A nanobody against the DUF3298 domain-containing protein of Pseudomonas plecoglossicida

Target sequence: MKITKADIEGDFLNVVAEGYFFGHGAGSAANRVISVNLNLKTGEPVEFKDLFRAGYIKPINQLTASRLSSQIPDHWFETVTDDQCYYFDSSYLNLCFSEYGVASGANGNVTVSIKIKDLRGFVSLNGPLAFAF

Starting nanobody, numbered sequentially rather than by an antibody scheme: QVQLVESGGGLVQAGGSLRLSCAASGSLSGILYMGWYRQAPGKERELVAAIFSVGGLIYYADSVKGRFTISRDNAKNTVYLQMNSLKPEDTAVYYCAAFDYITLLRYWGQGTQVTVSS

A model of the two together, with the target as the first chain:
Amino acid sequence: MKITKADIEGDFLNVVAEGYFFGHGAGSAANRVISVNLNLKTGEPVEFKDLFRAGYIKPINQLTASRLSSQIPDHWFETVTDDQCYYFDSSYLNLCFSEYGVASGANGNVTVSIKIKDLRGFVSLNGPLAFAF
Amino acid sequence: QVQLVESGGGLVQAGGSLRLSCAASGSLSGILYMGWYRQAPGKERELVAAIFSVGGLIYYADSVKGRFTISRDNAKNTVYLQMNSLKPEDTAVYYCAAFDYITLLRYWGQGTQVTVSS
């Protein structure tokens, strides 16, 4: 695994790491992506669910599917989970999907970017994205 | 496994300076950052400063910006905290910490007392 992104926004750390595996033979390979997200003040992990108010999955799925359909019409995205791979900066919340997670291998690892301001009403006002509102 | 050995704490008058050191040993390849937490009596432990293994990224708590400087000697696997313009509010036990992003484990030193008298 190699760190490909590391950034601090306020007191929150987002790290993305990617690894490349050869699977079931010399010609088979798959990319993987993970994130580590920390509240640096407390040292505690910040899971994807901690970004949002209760009931967030449905509206976030709608936004994610809309963005994916624009860039990869043949995607097979179904839902985010409470531990969805993510990172954010001052403007965007980015969701990371490993190769084959939401689309064919021709797409590699996939990133879906959502403007943080489009998350108005869904974010937790006590959470890491509150700075934008 | 990671071992952290701290040194450099003590008693100093307000306006003075101290330098803390933390030497790391063991399996360091997954360490994302090393840094210093502090805990005053009756208060929660807080991150004071951290130095990251990537891109020269450094974090400071707002309460210490401009007064404290974190640095690293890679040859010695040692992290330093230069604490200047010390205030009584800086009085705490200071703990060196290291975080491994692969195992998600945090390692702690034994702590060193810093006392700033007025």

All structures and binding effects described here were computed, not measured.

1. The Y33N variant was predicted to bind far more weakly than the starting design. Tyr33, in the binder's CDR1, had only grazed target Leu38 and Leu40, and asparagine made no lasting contact. Binder Arg106 also stopped resting against target Gly43. Such modest losses hardly explained the drop, although the ring may have supported neighbouring side chains. The starting sequence remained the working design.

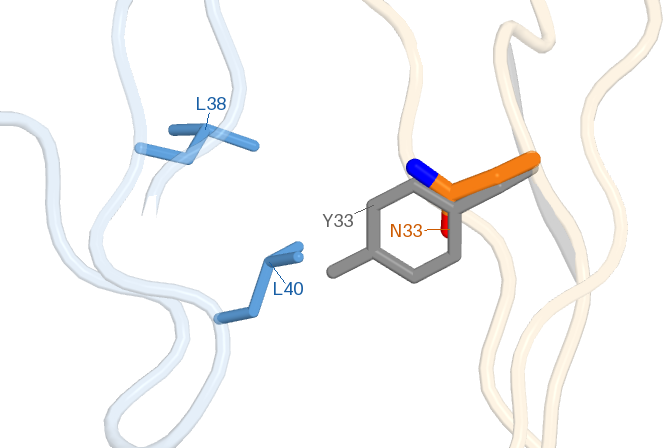
Y33N beside target Leu38 and Leu40, with the old side chain gray, the new one orange and target residues blue. Throughout, dashed lines are the polar contacts of just the one model drawn; the text goes by what most predictions agree on, which may be fewer bonds.

2. With L57F, F99W and R106Y, predicted binding got much worse. Binder Phe57 reached target Leu13 instead of Ala6, Trp99 kept target Val36 but lost Leu38, and Tyr106 lay against target Pro45 without arginine's hydrogen bond to the Gly43 backbone. The nanobody shifted, and its Leu47 and Phe52 both left target Leu40. The bulkier rings may have unseated it, but none could be blamed individually.

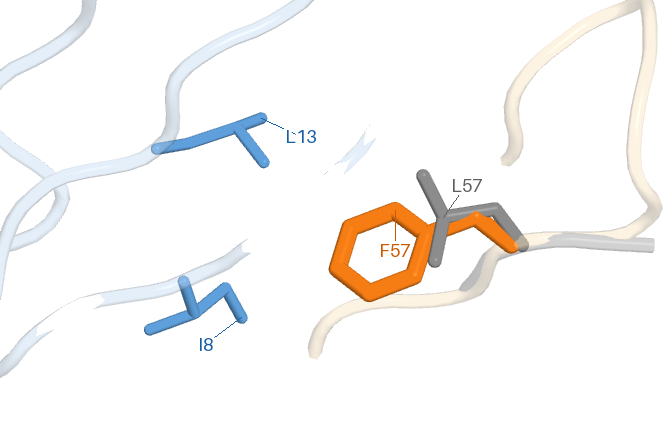
L57F near target Ile8 and Leu13, with the old binder superimposed on the new pose.

3. The variant carrying G30S, I102L and L104R was expected to bind about as tightly as the working design, and was not kept. Binder position 30 stayed out of the interface, while Leu102 picked up target Met1. Arg104 exchanged leucine's hydrophobic contact with target Val36 for a hydrogen bond to the Ser35 backbone, and binder Phe52 lost target Ile8. The gains and losses may simply have cancelled.

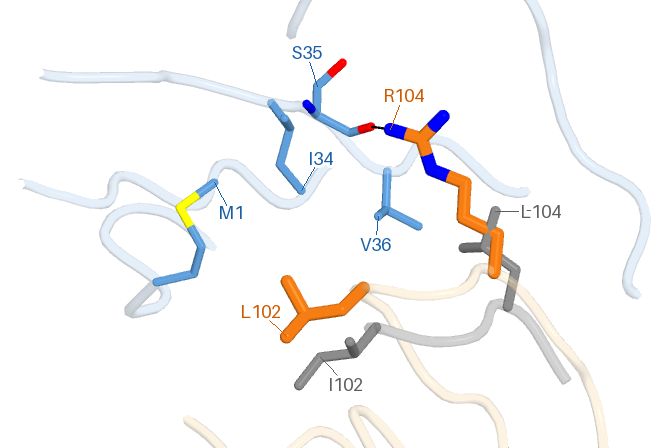
L104R and I102L with target Met1, Ile34, Ser35 and Val36.

4. For F52N, L57H and Y59F, modelled binding was far weaker than that of the working design. The original CDR2 side chains had together covered target Ala6, Ile8, Leu13 and Leu40, and Tyr59 had hydrogen-bonded to target Asp11. The variant could not be placed reliably, so its contacts were unknown. Asparagine and histidine probably suited that greasy patch poorly, and phenylalanine lacked the hydroxyl to pair with aspartate.

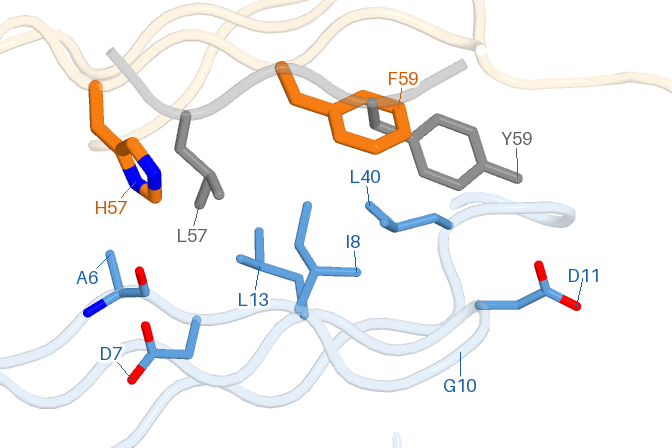
Y59F and L57H with target Ala6, Ile8, Asp11, Leu13 and Leu40.

5. When it came to L57P alone, predicted binding got worse. Binder Leu57 had spanned Ala6 and Ile8 in a target strand, whereas proline reached only Ile8, and binder Phe52 lost target Leu40. Proline's shorter reach and constrained backbone may both have loosened the fit of CDR2.

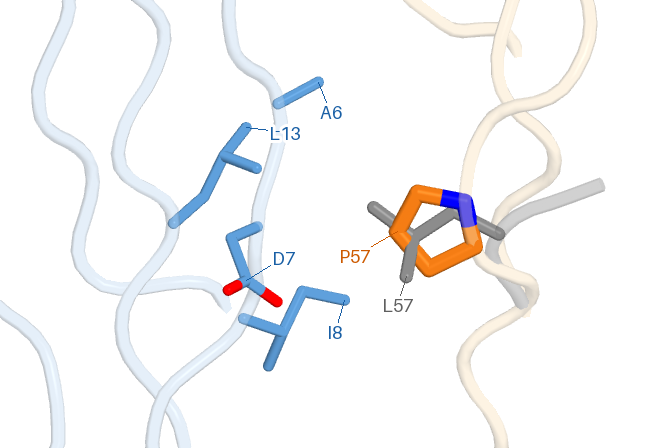
L57P beside target Ala6, Asp7, Ile8 and Leu13.

6. The F52N, V54L and L57M variant was expected to bind much more weakly than the working design. No dependable binding mode emerged to replace the old CDR2 contacts with target Ile3, Ala6, Ile8, Leu13 and Leu40. Since binder positions 54 and 57 stayed hydrophobic, suspicion fell on the small, polar Asn52, shared with variant 4, though F52N was never tested alone.

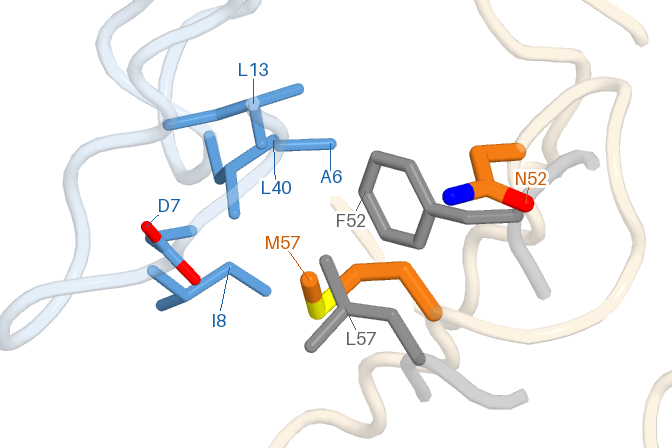
L57M and F52N with target Ala6, Ile8, Leu13 and Leu40.

7. Computed binding of the L57P, Y59D and F99L variant fell far below that of the working design. Binder Pro57 only brushed target Ile8, and Leu99 held target Val36 but not Leu38. Asp59 kept none of tyrosine's contacts, perhaps because it was short and carried the same charge as target Asp11. The nanobody moved, bringing its Tyr33 and Tyr37 to target Leu40 and its Leu32 to target Ile3, while its Phe52 and Val54 lost those respective partners. The new arrangement apparently did not compensate.

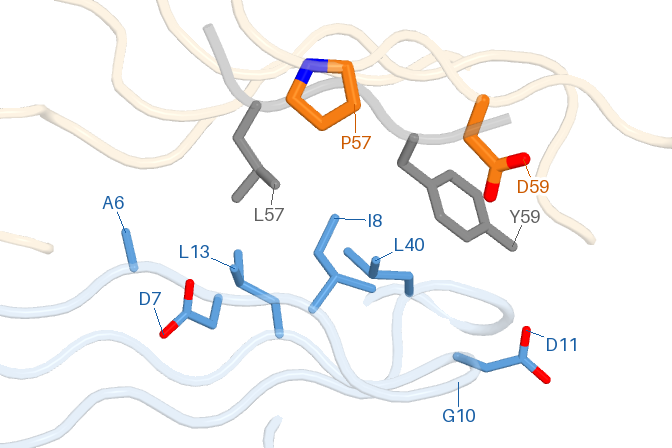
Y59D and L57P with target Ala6, Ile8, Asp11 and Leu40.

8. With L32H, Y59T and Y101R, predicted binding deteriorated sharply. Binder Leu32 had rested on target Val15, Tyr59 on target Ile8, Asp11 and Leu40, and Tyr101 on target Ile3 and Ala17. The new complex was too uncertain to interpret. Plausibly, these largely nonpolar surfaces offered little in return for stripping water from polar or charged replacements.

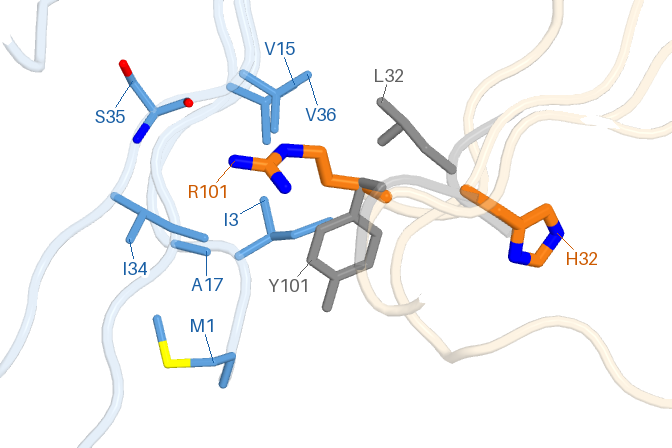
Y101R and L32H, superimposed on the earlier design's pose, near target Ile3, Val15, Ala17 and Val36.

9. The variant with V54E, I58L and Y101K was expected to bind far less tightly than the working design, and again no trustworthy orientation was found. Binder Ile58 had only skimmed target Ile8, and its substitution was conservative. Binder Val54 and Tyr101, however, had both touched target Ile3, so placing charges around that hydrophobic side chain seemed the likelier cause.

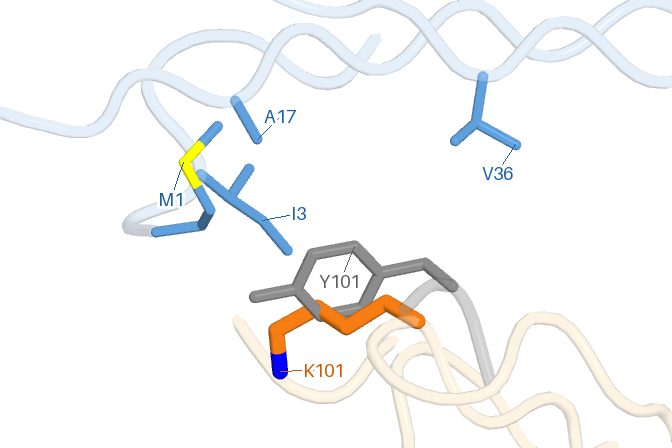
Y101K, superimposed on the earlier design's pose, near target Met1, Ile3, Ala17 and Val36.

10. For F52W alone, modelled binding was much weaker than that of the working design. Tryptophan kept target Leu13 and Leu40 but lost Ile8, and binder Tyr59 lost its hydrogen bond to target Asp11. New contacts, from binder Tyr33 to target Leu38 and binder Tyr101 to target Met1, did not rescue it. The contacts alone did not explain so large a penalty, but the indole may have been too bulky for this site.

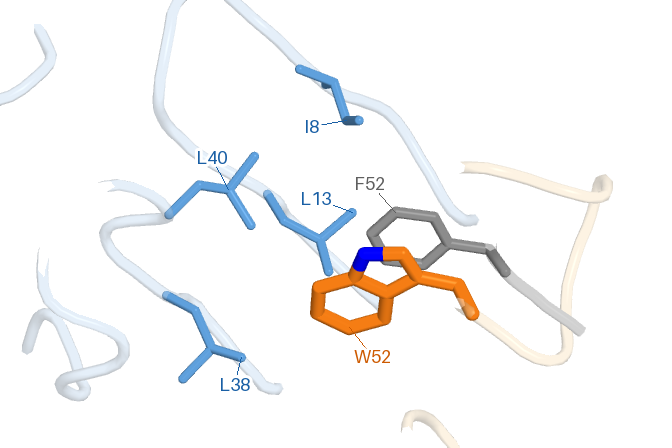
F52W among target Ile8, Leu13, Leu38 and Leu40.

11. With Y101W, predicted binding got better. This CDR3 tryptophan retained tyrosine's contacts with target Ile3 and Ala17 and extended to Met1. The broader ring probably buried more hydrophobic surface near the target's N-terminus, where there seemed to be room for it. This variant became the working design.

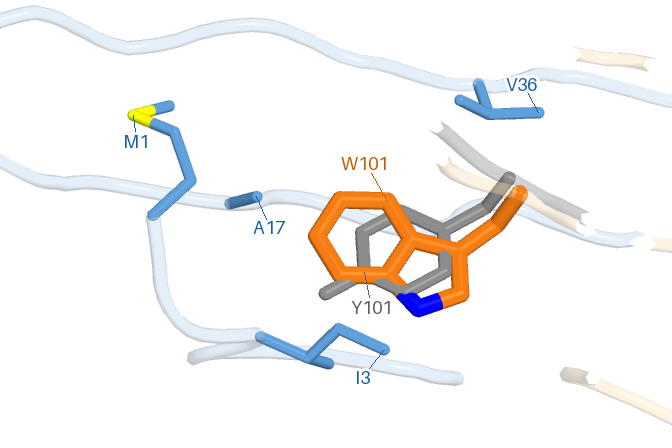
Y101W beside target Met1, Ile3, Ala17 and Val36.

12. Adding F52Y, Y59I and R106K was expected to tighten binding further. Binder Tyr52 held target Leu13 and Leu40 without Ile8, and Ile59 kept target Leu40 while giving up Asp11, so that hydrogen bond was evidently dispensable. Lys106 left target Gly43 and formed a salt bridge with Glu44, while binder Tyr33 took over hydrogen bonding to the Gly43 backbone. Binder Leu32 and Tyr33 also settled against target Leu38, although Leu47 lost target Leu40 and Leu57 lost target Ala6. The charge pair and closer CDR1 fit may have driven the gain, but no substitution could be credited alone. All three joined Y101W in the working design.

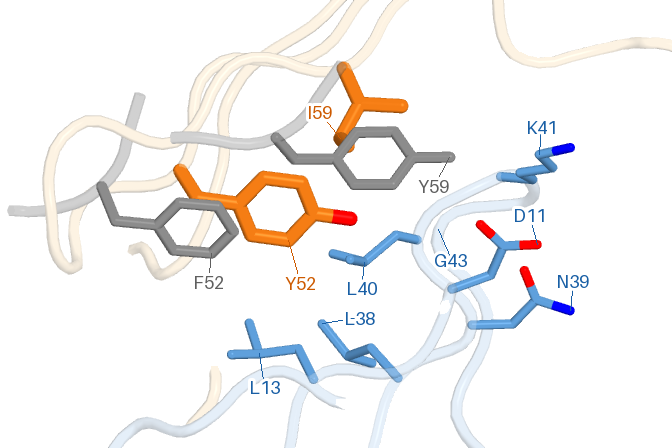
F52Y and Y59I with target Asp11, Leu13, Leu38 and Leu40.

13. The Y52F, T103I and K106M variant had far weaker computed binding than the working design. Uncharged Met106 lay against target Gly43 and lost the salt bridge to Glu44, Phe52 traded target Leu40 for Ile8, and binder position 103 still made no stable contact. The nanobody changed position, gaining framework contacts, but its Leu32 left target Val15 and Leu38 and its Tyr33 lost the hydrogen bond to target Gly43. Removing the charge, the hydroxyl or both may have undone the previous arrangement.

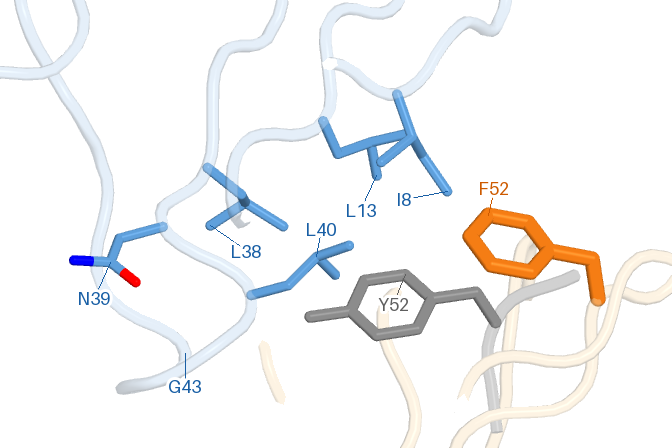
Y52F among target Ile8, Leu13, Leu38 and Leu40.

14. As for L32S, predicted binding got much worse. Binder Leu32 had bridged Val15 and Leu38 on the target's strands, and with serine the nanobody found no convincing placement. A small hydroxyl-bearing side chain presumably could not cover that surface, which suggested that the leucine was a hydrophobic anchor.

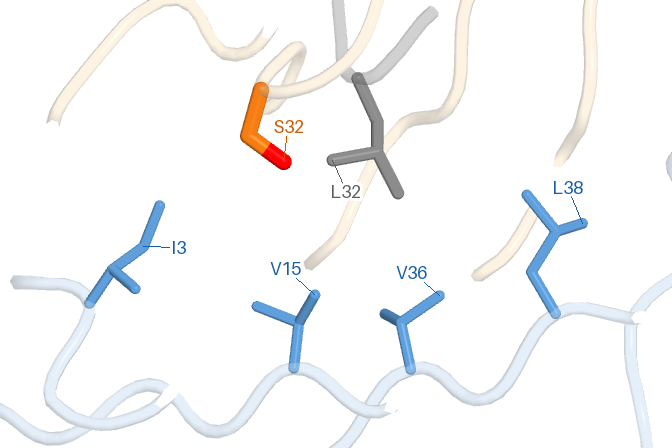
L32S near target Ile3, Val15, Val36 and Leu38.

15. The I59Y, F99Y and K106R variant was expected to bind about as well as the working design, and was not carried forward. Binder Tyr99 kept target Val36 and Leu38, though not Pro45, and Arg106 preserved the salt bridge to target Glu44. Tyr59 met target Lys41 instead of Leu40 and hydrogen-bonded to its backbone. Binder Leu32 gained target Val36, while Tyr52 lost target Leu13 and Leu47 lost target Lys41. Conserving the ring at 99 and the charge at 106 probably kept the exchange even.

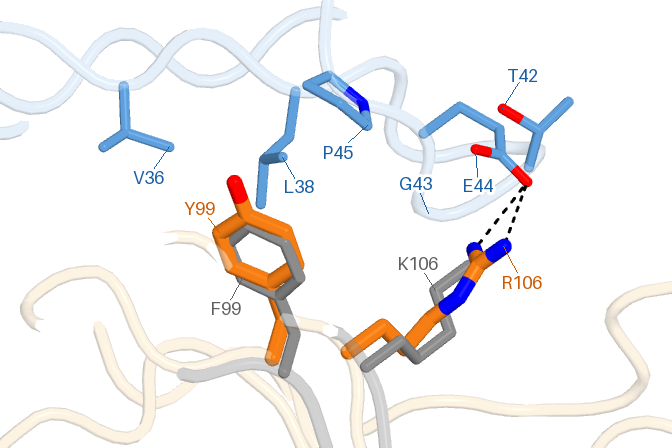
F99Y and K106R with target Val36, Leu38, Glu44 and Pro45.

The best design overall was variant 12, carrying F52Y, Y59I, Y101W and R106K. It was predicted to bind better than the starting nanobody, with moderate confidence in the modelled interface.

Final sequence: QVQLVESGGGLVQAGGSLRLSCAASGSLSGILYMGWYRQAPGKERELVAAIYSVGGLIIYADSVKGRFTISRDNAKNTVYLQMNSLKPEDTAVYYCAAFDWITLLKYWGQGTQVTVSS

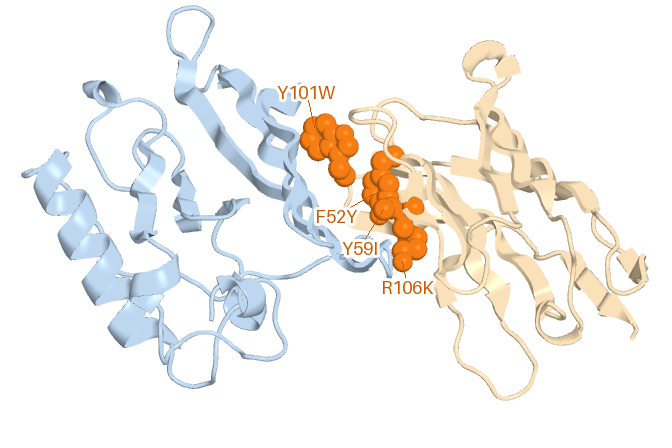
The final complex, with the target pale blue, the binder pale orange and the side chains that differ from the start as orange spheres.

Taken together, the predictions favored a binder that covered the target's hydrophobic strands and the adjoining Leu40 with well-sized nonpolar side chains. In CDR1 this meant Leu32 against target Val15 and Leu38, and Tyr33 against target Leu38 and Gly43. In CDR2 it meant a single aromatic ring at 52, tyrosine in the best design, facing target Leu13 and Leu40, with Val54 and Leu57 alongside and isoleucine or tyrosine at 59. In CDR3 it meant phenylalanine or tyrosine at 99 over target Val36 and Leu38, tryptophan at 101 over target Met1, Ile3, Ala17 and Ile34, and lysine or arginine at 106 to pair with target Glu44. The clearest things to avoid were small polar residues at 32 and 33, tryptophan at 52 and proline at 57. On the evidence of combined substitutions only, the predictions also disfavored asparagine at 52, charges at 54, 59 or 101, and loss of the positive charge at 106.